Recognition of RsmD by a nanobody

A protein surface that mixes charged and oily side chains poses a double problem: a binder must cover the nonpolar patches while compensating the polar groups it strips of water. Here that surface spans helices, strands and loops of RsmD, a 16S rRNA (guanine(966)-N(2))-methyltransferase from Chloroflexota. All structures and binding effects are computed estimates, untested by experiment.

Target sequence: MRVVGGIARGRKLAPPAIGGARPTSALVRGAIFNVLGFENVEGRRIIDLYAGVGSLGVEGISRGAHWVDFVEKDPKQCAVIRANLKSTGLAGRSRVYCMTAERALEVLEGPYNLVLMDPPYKMKDLSSVLTVIGETKMLEADGMVVVGHSKHSDLSDTYGSLLRFDSRRYGDSMVEFYQGTKIV

Starting nanobody: EVQLVESGGGLVQAGDSLRLSCTASGRTSSIYFTAWFRQAPGKEREFVSVITWFVGRTDYADSVRGRFSISADSAKNTVYLQMNSLKPEDTAVYYCAVSRNFWAAILSGRGTKIHWGQGTQVTVSS

Here is the predicted structure of the unmutated complex.
Amino acid sequence: MRVVGGIARGRKLAPPAIGGARPTSALVRGAIFNVLGFENVEGRRIIDLYAGVGSLGVEGISRGAHWVDFVEKDPKQCAVIRANLKSTGLAGRSRVYCMTAERALEVLEGPYNLVLMDPPYKMKDLSSVLTVIGETKMLEADGMVVVGHSKHSDLSDTYGSLLRFDSRRYGDSMVEFYQGTKIV
Amino acid sequence: EVQLVESGGGLVQAGDSLRLSCTASGRTSSIYFTAWFRQAPGKEREFVSVITWFVGRTDYADSVRGRFSISADSAKNTVYLQMNSLKPEDTAVYYCAVSRNFWAAILSGRGTKIHWGQGTQVTVSS
Repeated sequence: MRVVGGIARGRKLAPPAIGGARPTSALVRGAIFNVLGFENVEGRRIIDLYAGVGSLGVEGISRGAHWVDFVEKDPKQCAVIRANLKSTGLAGRSRVYCMTAERALEVLEGPYNLVLMDPPYKMKDLSSVLTVIGETKMLEADGMVVVGHSKHSDLSDTYGSLLRFDSRRYGDSMVEFYQGTKIV
Repeated sequence: EVQLVESGGGLVQAGDSLRLSCTASGRTSSIYFTAWFRQAPGKEREFVSVITWFVGRTDYADSVRGRFSISADSAKNTVYLQMNSLKPEDTAVYYCAVSRNFWAAILSGRGTKIHWGQGTQVTVSS
């Protein structure tokens, strides 16, 4: 798989270190960043909470993000993220945290302009993670959350201060887009 | 590129109602919310109301809450502001505005691209 756009467009990304892992496809990555647009990525701080091989976060840096924090609990996958950051030349605008998303939400100070989440489809606690993001100071006032999930599960229109503003289907996958509604 | 046209302004008496319309044309698929702002003579432009297109969630400035109502007709790409119990202090040019960013960013005026309409005058005499 390859970086779709930005300064690293066409650079190859290493496959997952874990069998059965599902990286976000190039089609879905391209579509996500088209919905977000340049103004919501350029110069922004991003967190990739279930980073996998880091394809979403790498795409963000390639498209002009100021900084991406990558969160991945599996050490072999964290090594893949670091290898991808090195091979694309984007490591200087990133940090890799080898920990659970729940731990990252406790310890990382943010605030972020964009939260990217494409967790494993078996994950049952997605609603609680979204609620934590919506109830904390994790997001800037103009922050957004992008979350992938299976078409066989439903997500709510709201989680704390988060409000859904778009929903897209790509085969068996859904991508939901949320924004913070706190008055600054 | 999106274009916005406000209409429905006019001269009314205190206590009257008025309904403003904001119709969008052009590249409307990138609009996530529509807001109304107003600007009285000698004052800064201030937030009035907002509606989100996907879920229809609304919010209002405290000065108009309970008197004004915002709604949308997606088939017509039109947002309405129903203004009831109008007061002389509601006198202003009313602007609709759209952005692809958060309504909070619209409220703060942060460096997001905001597309403004031409405005429509509302005058409330006592």

Numbering is sequential along each chain. Mutated residues belong to the binder, and the residues they contact to the target. The starting nanobody is the first lead.

Mutant 1 changes phenylalanine 54 to leucine in CDR2, and phenylalanine 102 to tyrosine and leucine 107 to valine in CDR3. The original residues rest against Arg164 through Ser167, Gln179 and Ile183, respectively. The predicted interaction suffers. No reliable pose emerges, and the three effects cannot be separated.

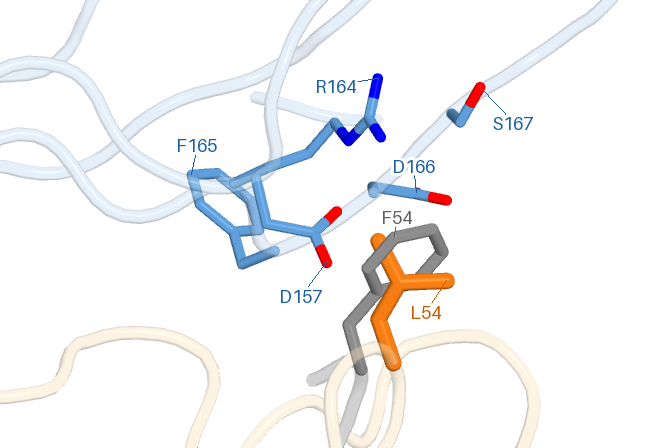
Phenylalanine 54 (gray) to leucine (orange), with target Asp157 and Arg164 through Ser167 (blue). These views use one predicted model apiece and draw its polar contacts as dashes; a bond that most other predictions lack is treated as absent in the text.

Mutant 2 changes tyrosine 32 to phenylalanine (CDR1), threonine 52 to tyrosine (CDR2) and tryptophan 103 to arginine (CDR3), replacing residues that touch Phe165, Leu163 and Thr181, respectively. The binder is expected to grip more loosely than the current lead. Its placement is uncertain, leaving the cause open.

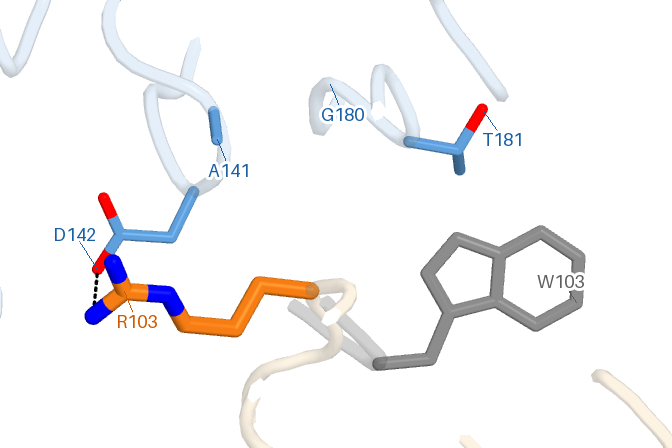
Tryptophan 103 to arginine, with target Ala141, Asp142 and Thr181.

Mutant 3 changes only phenylalanine 54 to leucine, removing the ring that lies along Arg164 through Ser167. This weakens predicted binding. No dependable pose results, but in this setting a flat ring may cover the strand better than a branched chain.

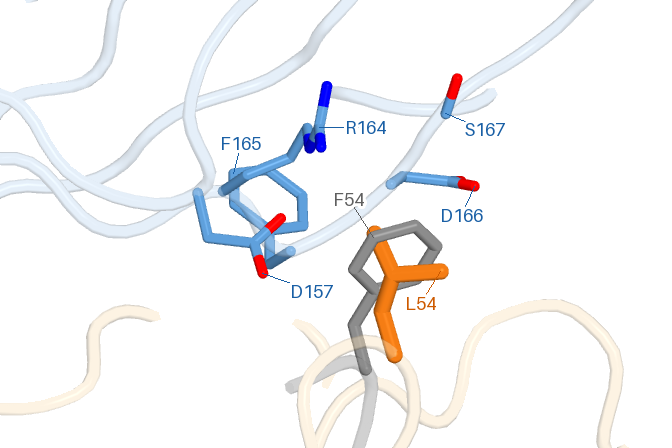
Phenylalanine 54 to leucine, with target Arg164 through Ser167.

Mutant 4 changes asparagine 101 to tyrosine and tryptophan 103 to arginine in CDR3. Asn101 hydrogen-bonds to Asn40, and Trp103 leans on Thr181. The modeled interaction benefits, and this becomes the current lead. Tyr101 hydrogen-bonds to helix residues Glu39 and Asn40 and lies against both and Met144. Arg103 touches Ala141, bonds to the backbone of Lys182 and Ile183, and forms a salt bridge with Asp142, which binder Arg110 relinquishes. Both plausibly suit this acidic region, though neither can claim the gain alone.

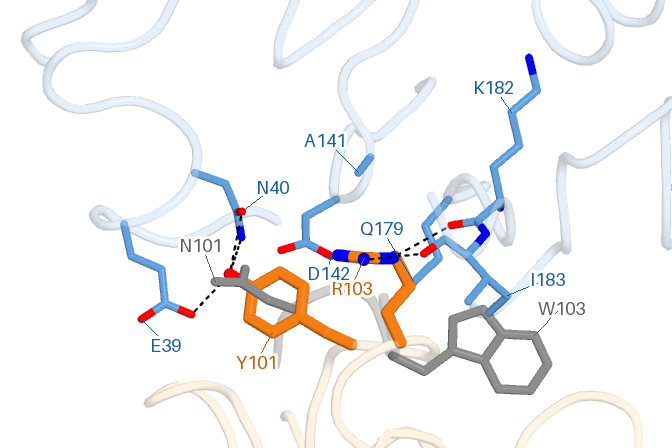
Asparagine 101 to tyrosine and tryptophan 103 to arginine, with target Glu39, Asn40 and Asp142.

Mutant 5 changes arginine 57 to glycine in CDR2 and tyrosine 101 to phenylalanine. Arg57 grazes Leu163, while Tyr101 bonds to Glu39 and Asn40. The predicted grip is far looser than the current lead's, with no settled pose. The missing hydroxyl or a more flexible CDR2 could be responsible.

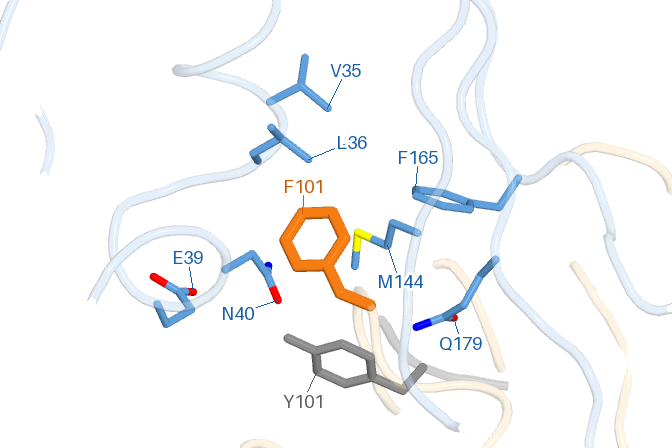
Tyrosine 101 to phenylalanine, with target Glu39, Asn40 and Met144.

Mutant 6 changes arginine 100 to glycine and leucine 107 to isoleucine in CDR3. Arg100 pairs with Glu39, bonds to the backbone of Val35 and Leu36, and holds Gln179 through its own backbone; Leu107 just brushes Ile183. The mutations greatly weaken computed binding. No trustworthy pose remains; losing the arginine's network is a likely but unisolated cause.

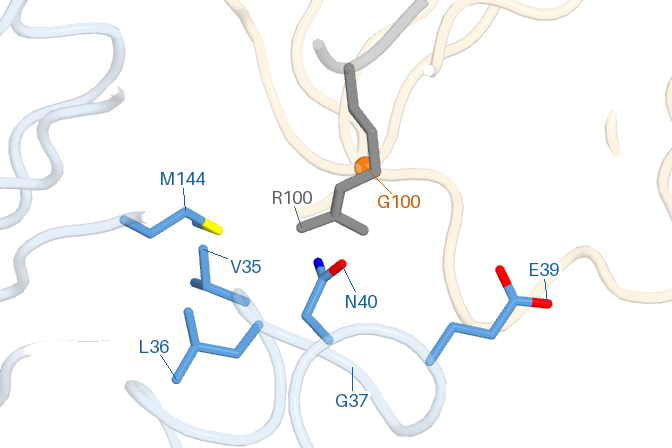
Arginine 100 to glycine, with target Val35, Leu36 and Glu39.

Mutant 7 changes valine 55 to isoleucine and arginine 57 to lysine in CDR2. Val55 sits against Asp157, and Arg57 skims Leu163. The predicted interaction suffers severely. Without a credible pose, contacts cannot explain why such conservative changes cost so much.

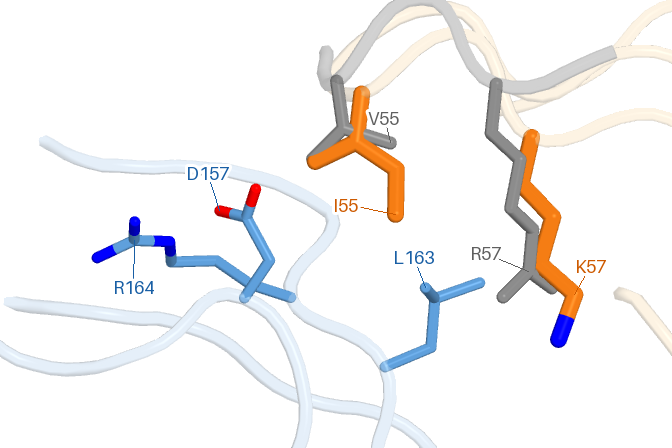
Valine 55 to isoleucine and arginine 57 to lysine, with target Asp157 and Leu163.

Mutant 8 changes phenylalanine 54 to arginine, replacing the ring along Arg164 through Ser167 with a cation. The binder is expected to hold far more loosely than the current lead. It cannot be placed reliably; perhaps, with these neighbors, arginine fails to compensate for the ring's packing.

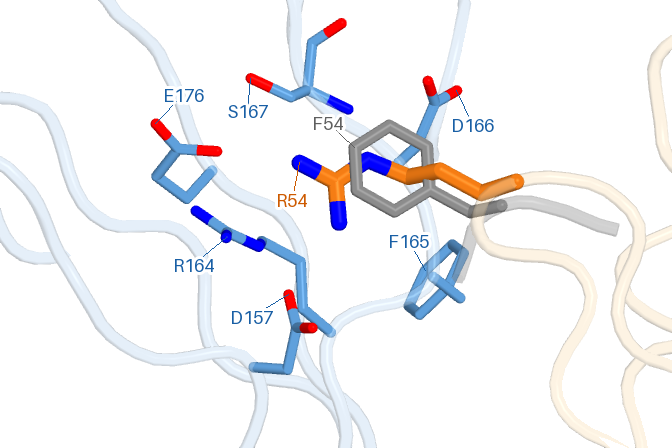
Phenylalanine 54 to arginine, overlaid on the lead's pose, with target Arg164 through Ser167.

Mutant 9 changes phenylalanine 102 to tyrosine. Phe102 touches Thr181, and its backbone bonds to Gln179. The added hydroxyl strengthens predicted binding and is carried forward. Tyr102 makes the same contacts, so they leave the gain unexplained.

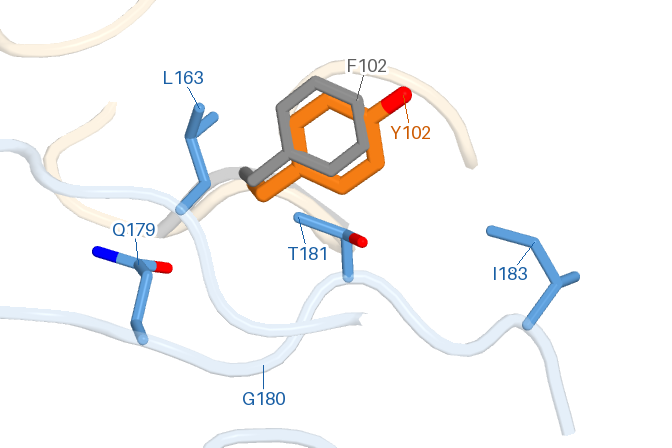
Phenylalanine 102 to tyrosine, with target Leu163, Gln179 and Thr181.

Mutant 10 changes phenylalanine 54 to leucine and arginine 100 to glutamine. Phe54 covers Arg164 through Ser167, and Arg100 bonds to Gln179 and the backbone of Val35 and Leu36. The modeled interaction suffers. Leu54 loses Ser167 and Gln100 keeps only its backbone bond to Gln179, although binder Tyr101 gains Asp142. Both replacements probably lack the necessary reach.

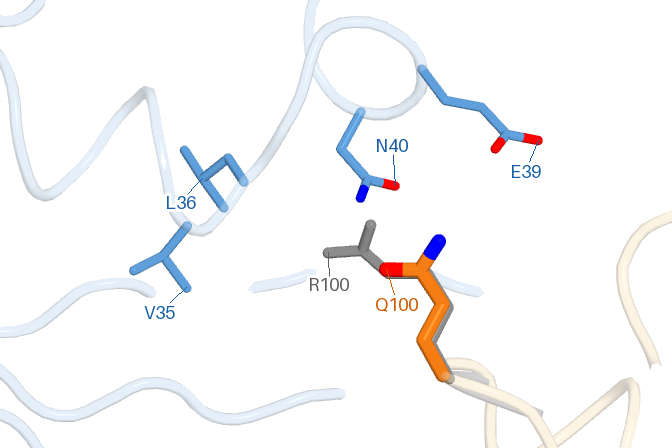
Arginine 100 to glutamine, with target Val35, Leu36 and Glu39.

Mutant 11 changes threonine 52 to valine, phenylalanine 54 to arginine and, in CDR3, serine 108 to glycine. Thr52 touches Leu163, Phe54 covers Arg164 through Ser167, and Ser108 has no lasting contact. The predicted grip tightens, and all three join the current lead. Val52 meets Phe165, Arg54 forms a salt bridge with Asp166 despite nearby target Arg168, and Gly108 stays unengaged. Binder Phe33, Arg57 and Tyr101 gain Phe165, Leu163 and Asp142, respectively, while Val55 leaves Asp157. Given mutant 8, the accompanying mutations or binder Tyr102 probably help accommodate the arginine.

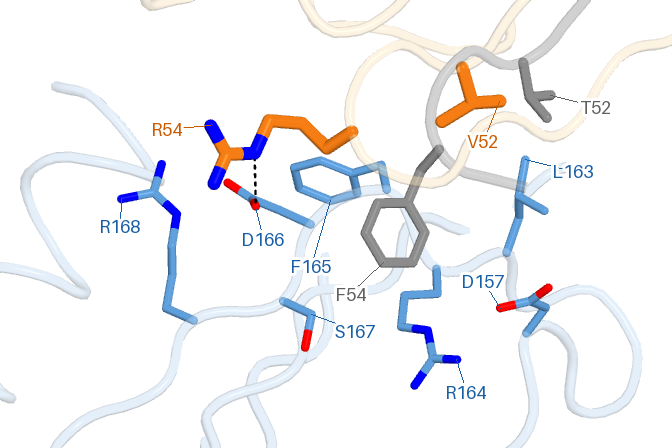
Threonine 52 to valine and phenylalanine 54 to arginine, with target Phe165, Asp166 and Arg168.

Mutant 12 changes lysine 113 to arginine in CDR3, where the lysine pairs with Asp142. This leaves computed binding about as it is, and lysine stays. Arg113 keeps the salt bridge but approaches the like-charged Arg44, and binder Tyr101 gains packing against Glu39. Either cation apparently serves.

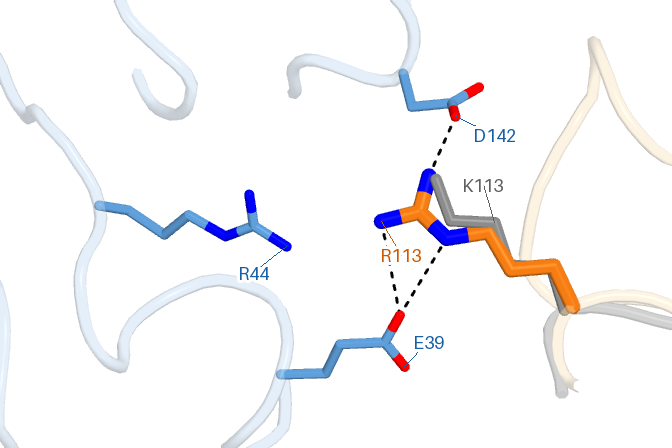
Lysine 113 to arginine, with target Glu39, Arg44 and Asp142.

Mutant 13 changes tyrosine 32 to phenylalanine. Tyr32 lies against Phe165 and Asp166, hydrogen-bonding to the latter. The predicted interaction is essentially unaffected, and tyrosine stays. Phe32 contacts Val35 and Phe165, while binder Arg54 and Val55 gain Arg168 and Arg164, respectively. New packing may offset the lost bond.

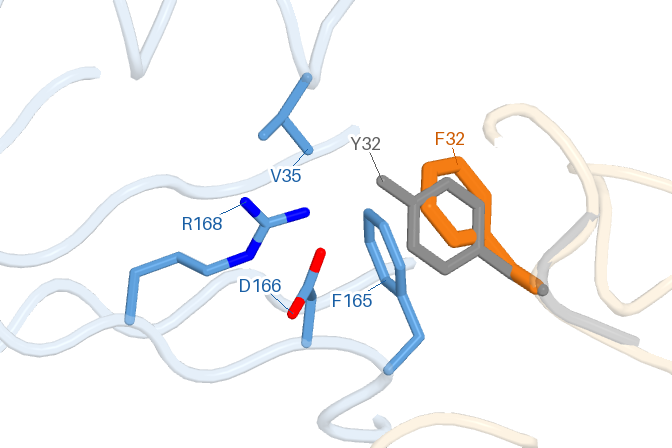
Tyrosine 32 to phenylalanine, with target Val35, Phe165 and Asp166.

Mutant 14 changes arginine 54 to histidine. Arg54 pairs with Asp166 close to target Arg168. The binder is expected to grip about as tightly as the current lead, which is kept. His54 rests on Phe165 and Asp166, and binder Val55 regains Asp157. Ring packing and reduced repulsion may balance the missing salt bridge.

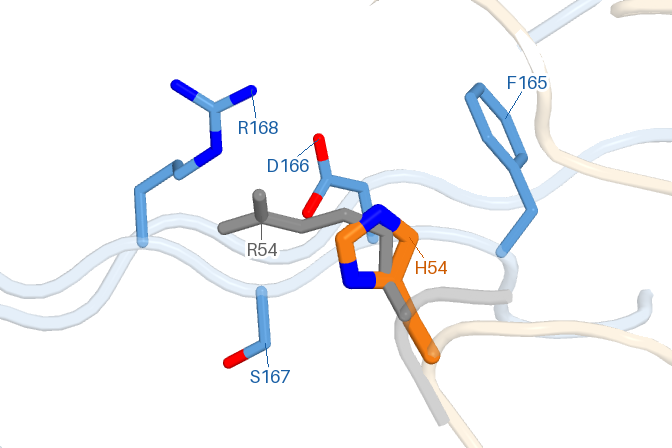
Arginine 54 to histidine, with target Phe165, Asp166 and Arg168.

Mutant 15 changes tyrosine 32 to alanine and arginine 103 to lysine. Tyr32 engages Phe165 and Asp166; Arg103 holds Ala141, Asp142 and the Lys182 backbone. The mutations sharply weaken predicted binding. Ala32 retains only Phe165, and Lys103 loses the salt bridge, merely grazing Ala141, Lys182 and Val184. Both the ring's breadth and arginine's fan of hydrogen-bond donors may matter.

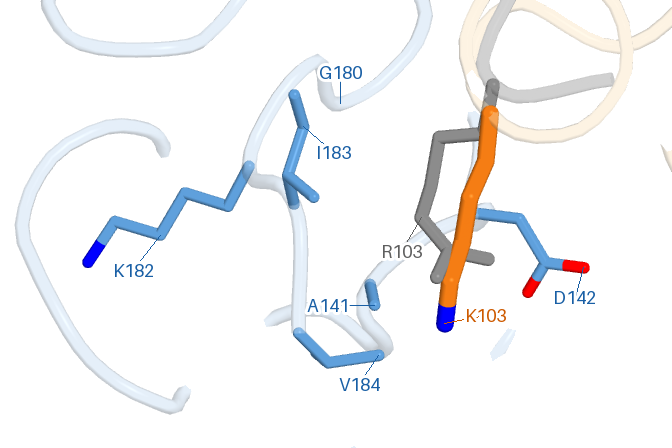
Arginine 103 to lysine, with target Ala141, Asp142 and Lys182.

Mutant 16 changes arginine 57 to threonine, shortening a side chain that lies on Leu163. The modeled interaction benefits, and the mutation is kept. Thr57 only brushes Asp157 and Leu163, but binder Val55 now meets Arg164 and Phe165. The smaller residue may let CDR2 settle against the strand.

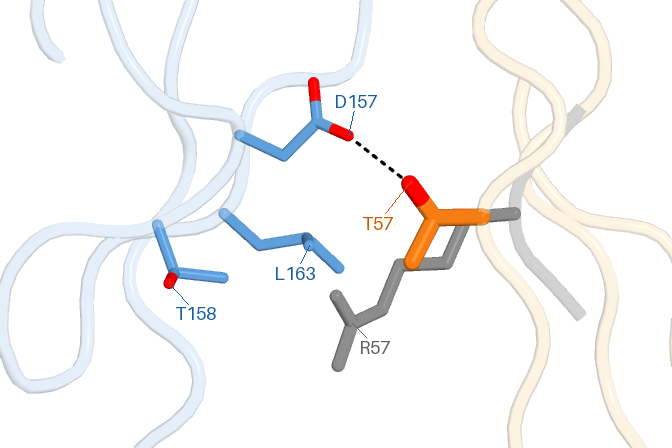
Arginine 57 to threonine, with target Asp157, Thr158 and Leu163.

Mutant 16 is the best design overall, predicted to bind far better than the start. It carries Val52, Arg54, Thr57, Tyr101, Tyr102, Arg103 and Gly108.

Final sequence: EVQLVESGGGLVQAGDSLRLSCTASGRTSSIYFTAWFRQAPGKEREFVSVIVWRVGTTDYADSVRGRFSISADSAKNTVYLQMNSLKPEDTAVYYCAVSRYYRAAILGGRGTKIHWGQGTQVTVSS

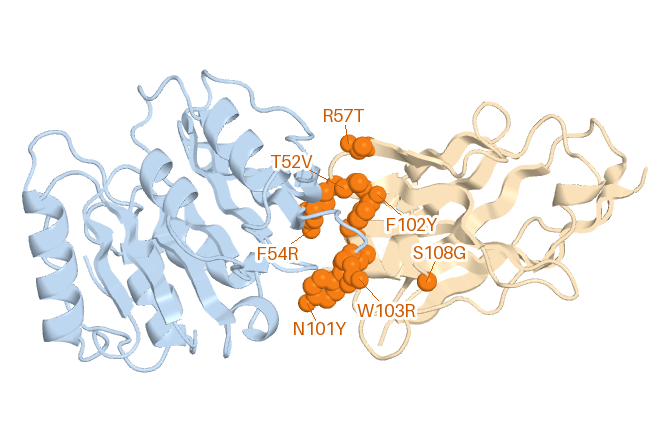
The final complex, target pale blue and binder pale orange, with mutated side chains as orange spheres.

The predictions favor a CDR3 that offers cations and hydrogen-bond donors to acids and exposed backbone. Binder Arg100 and Tyr101 engage the target helix around Glu39, Arg103 and a cation at 113 pair with target Asp142, and Tyr102 lies by target Gln179 and Thr181. Around target Phe165, they favor an aromatic ring at binder position 32 and compact residues at 52, 55 and 57. Position 54 depends on context: arginine is costly in an earlier lead, yet arginine and histidine serve about equally in a later one.

The predictions disfavor leucine at 54. They also argue against shortening binder Arg100, removing the Tyr101 hydroxyl, or placing alanine at 32 or lysine at 103, although that evidence comes only from combined mutations.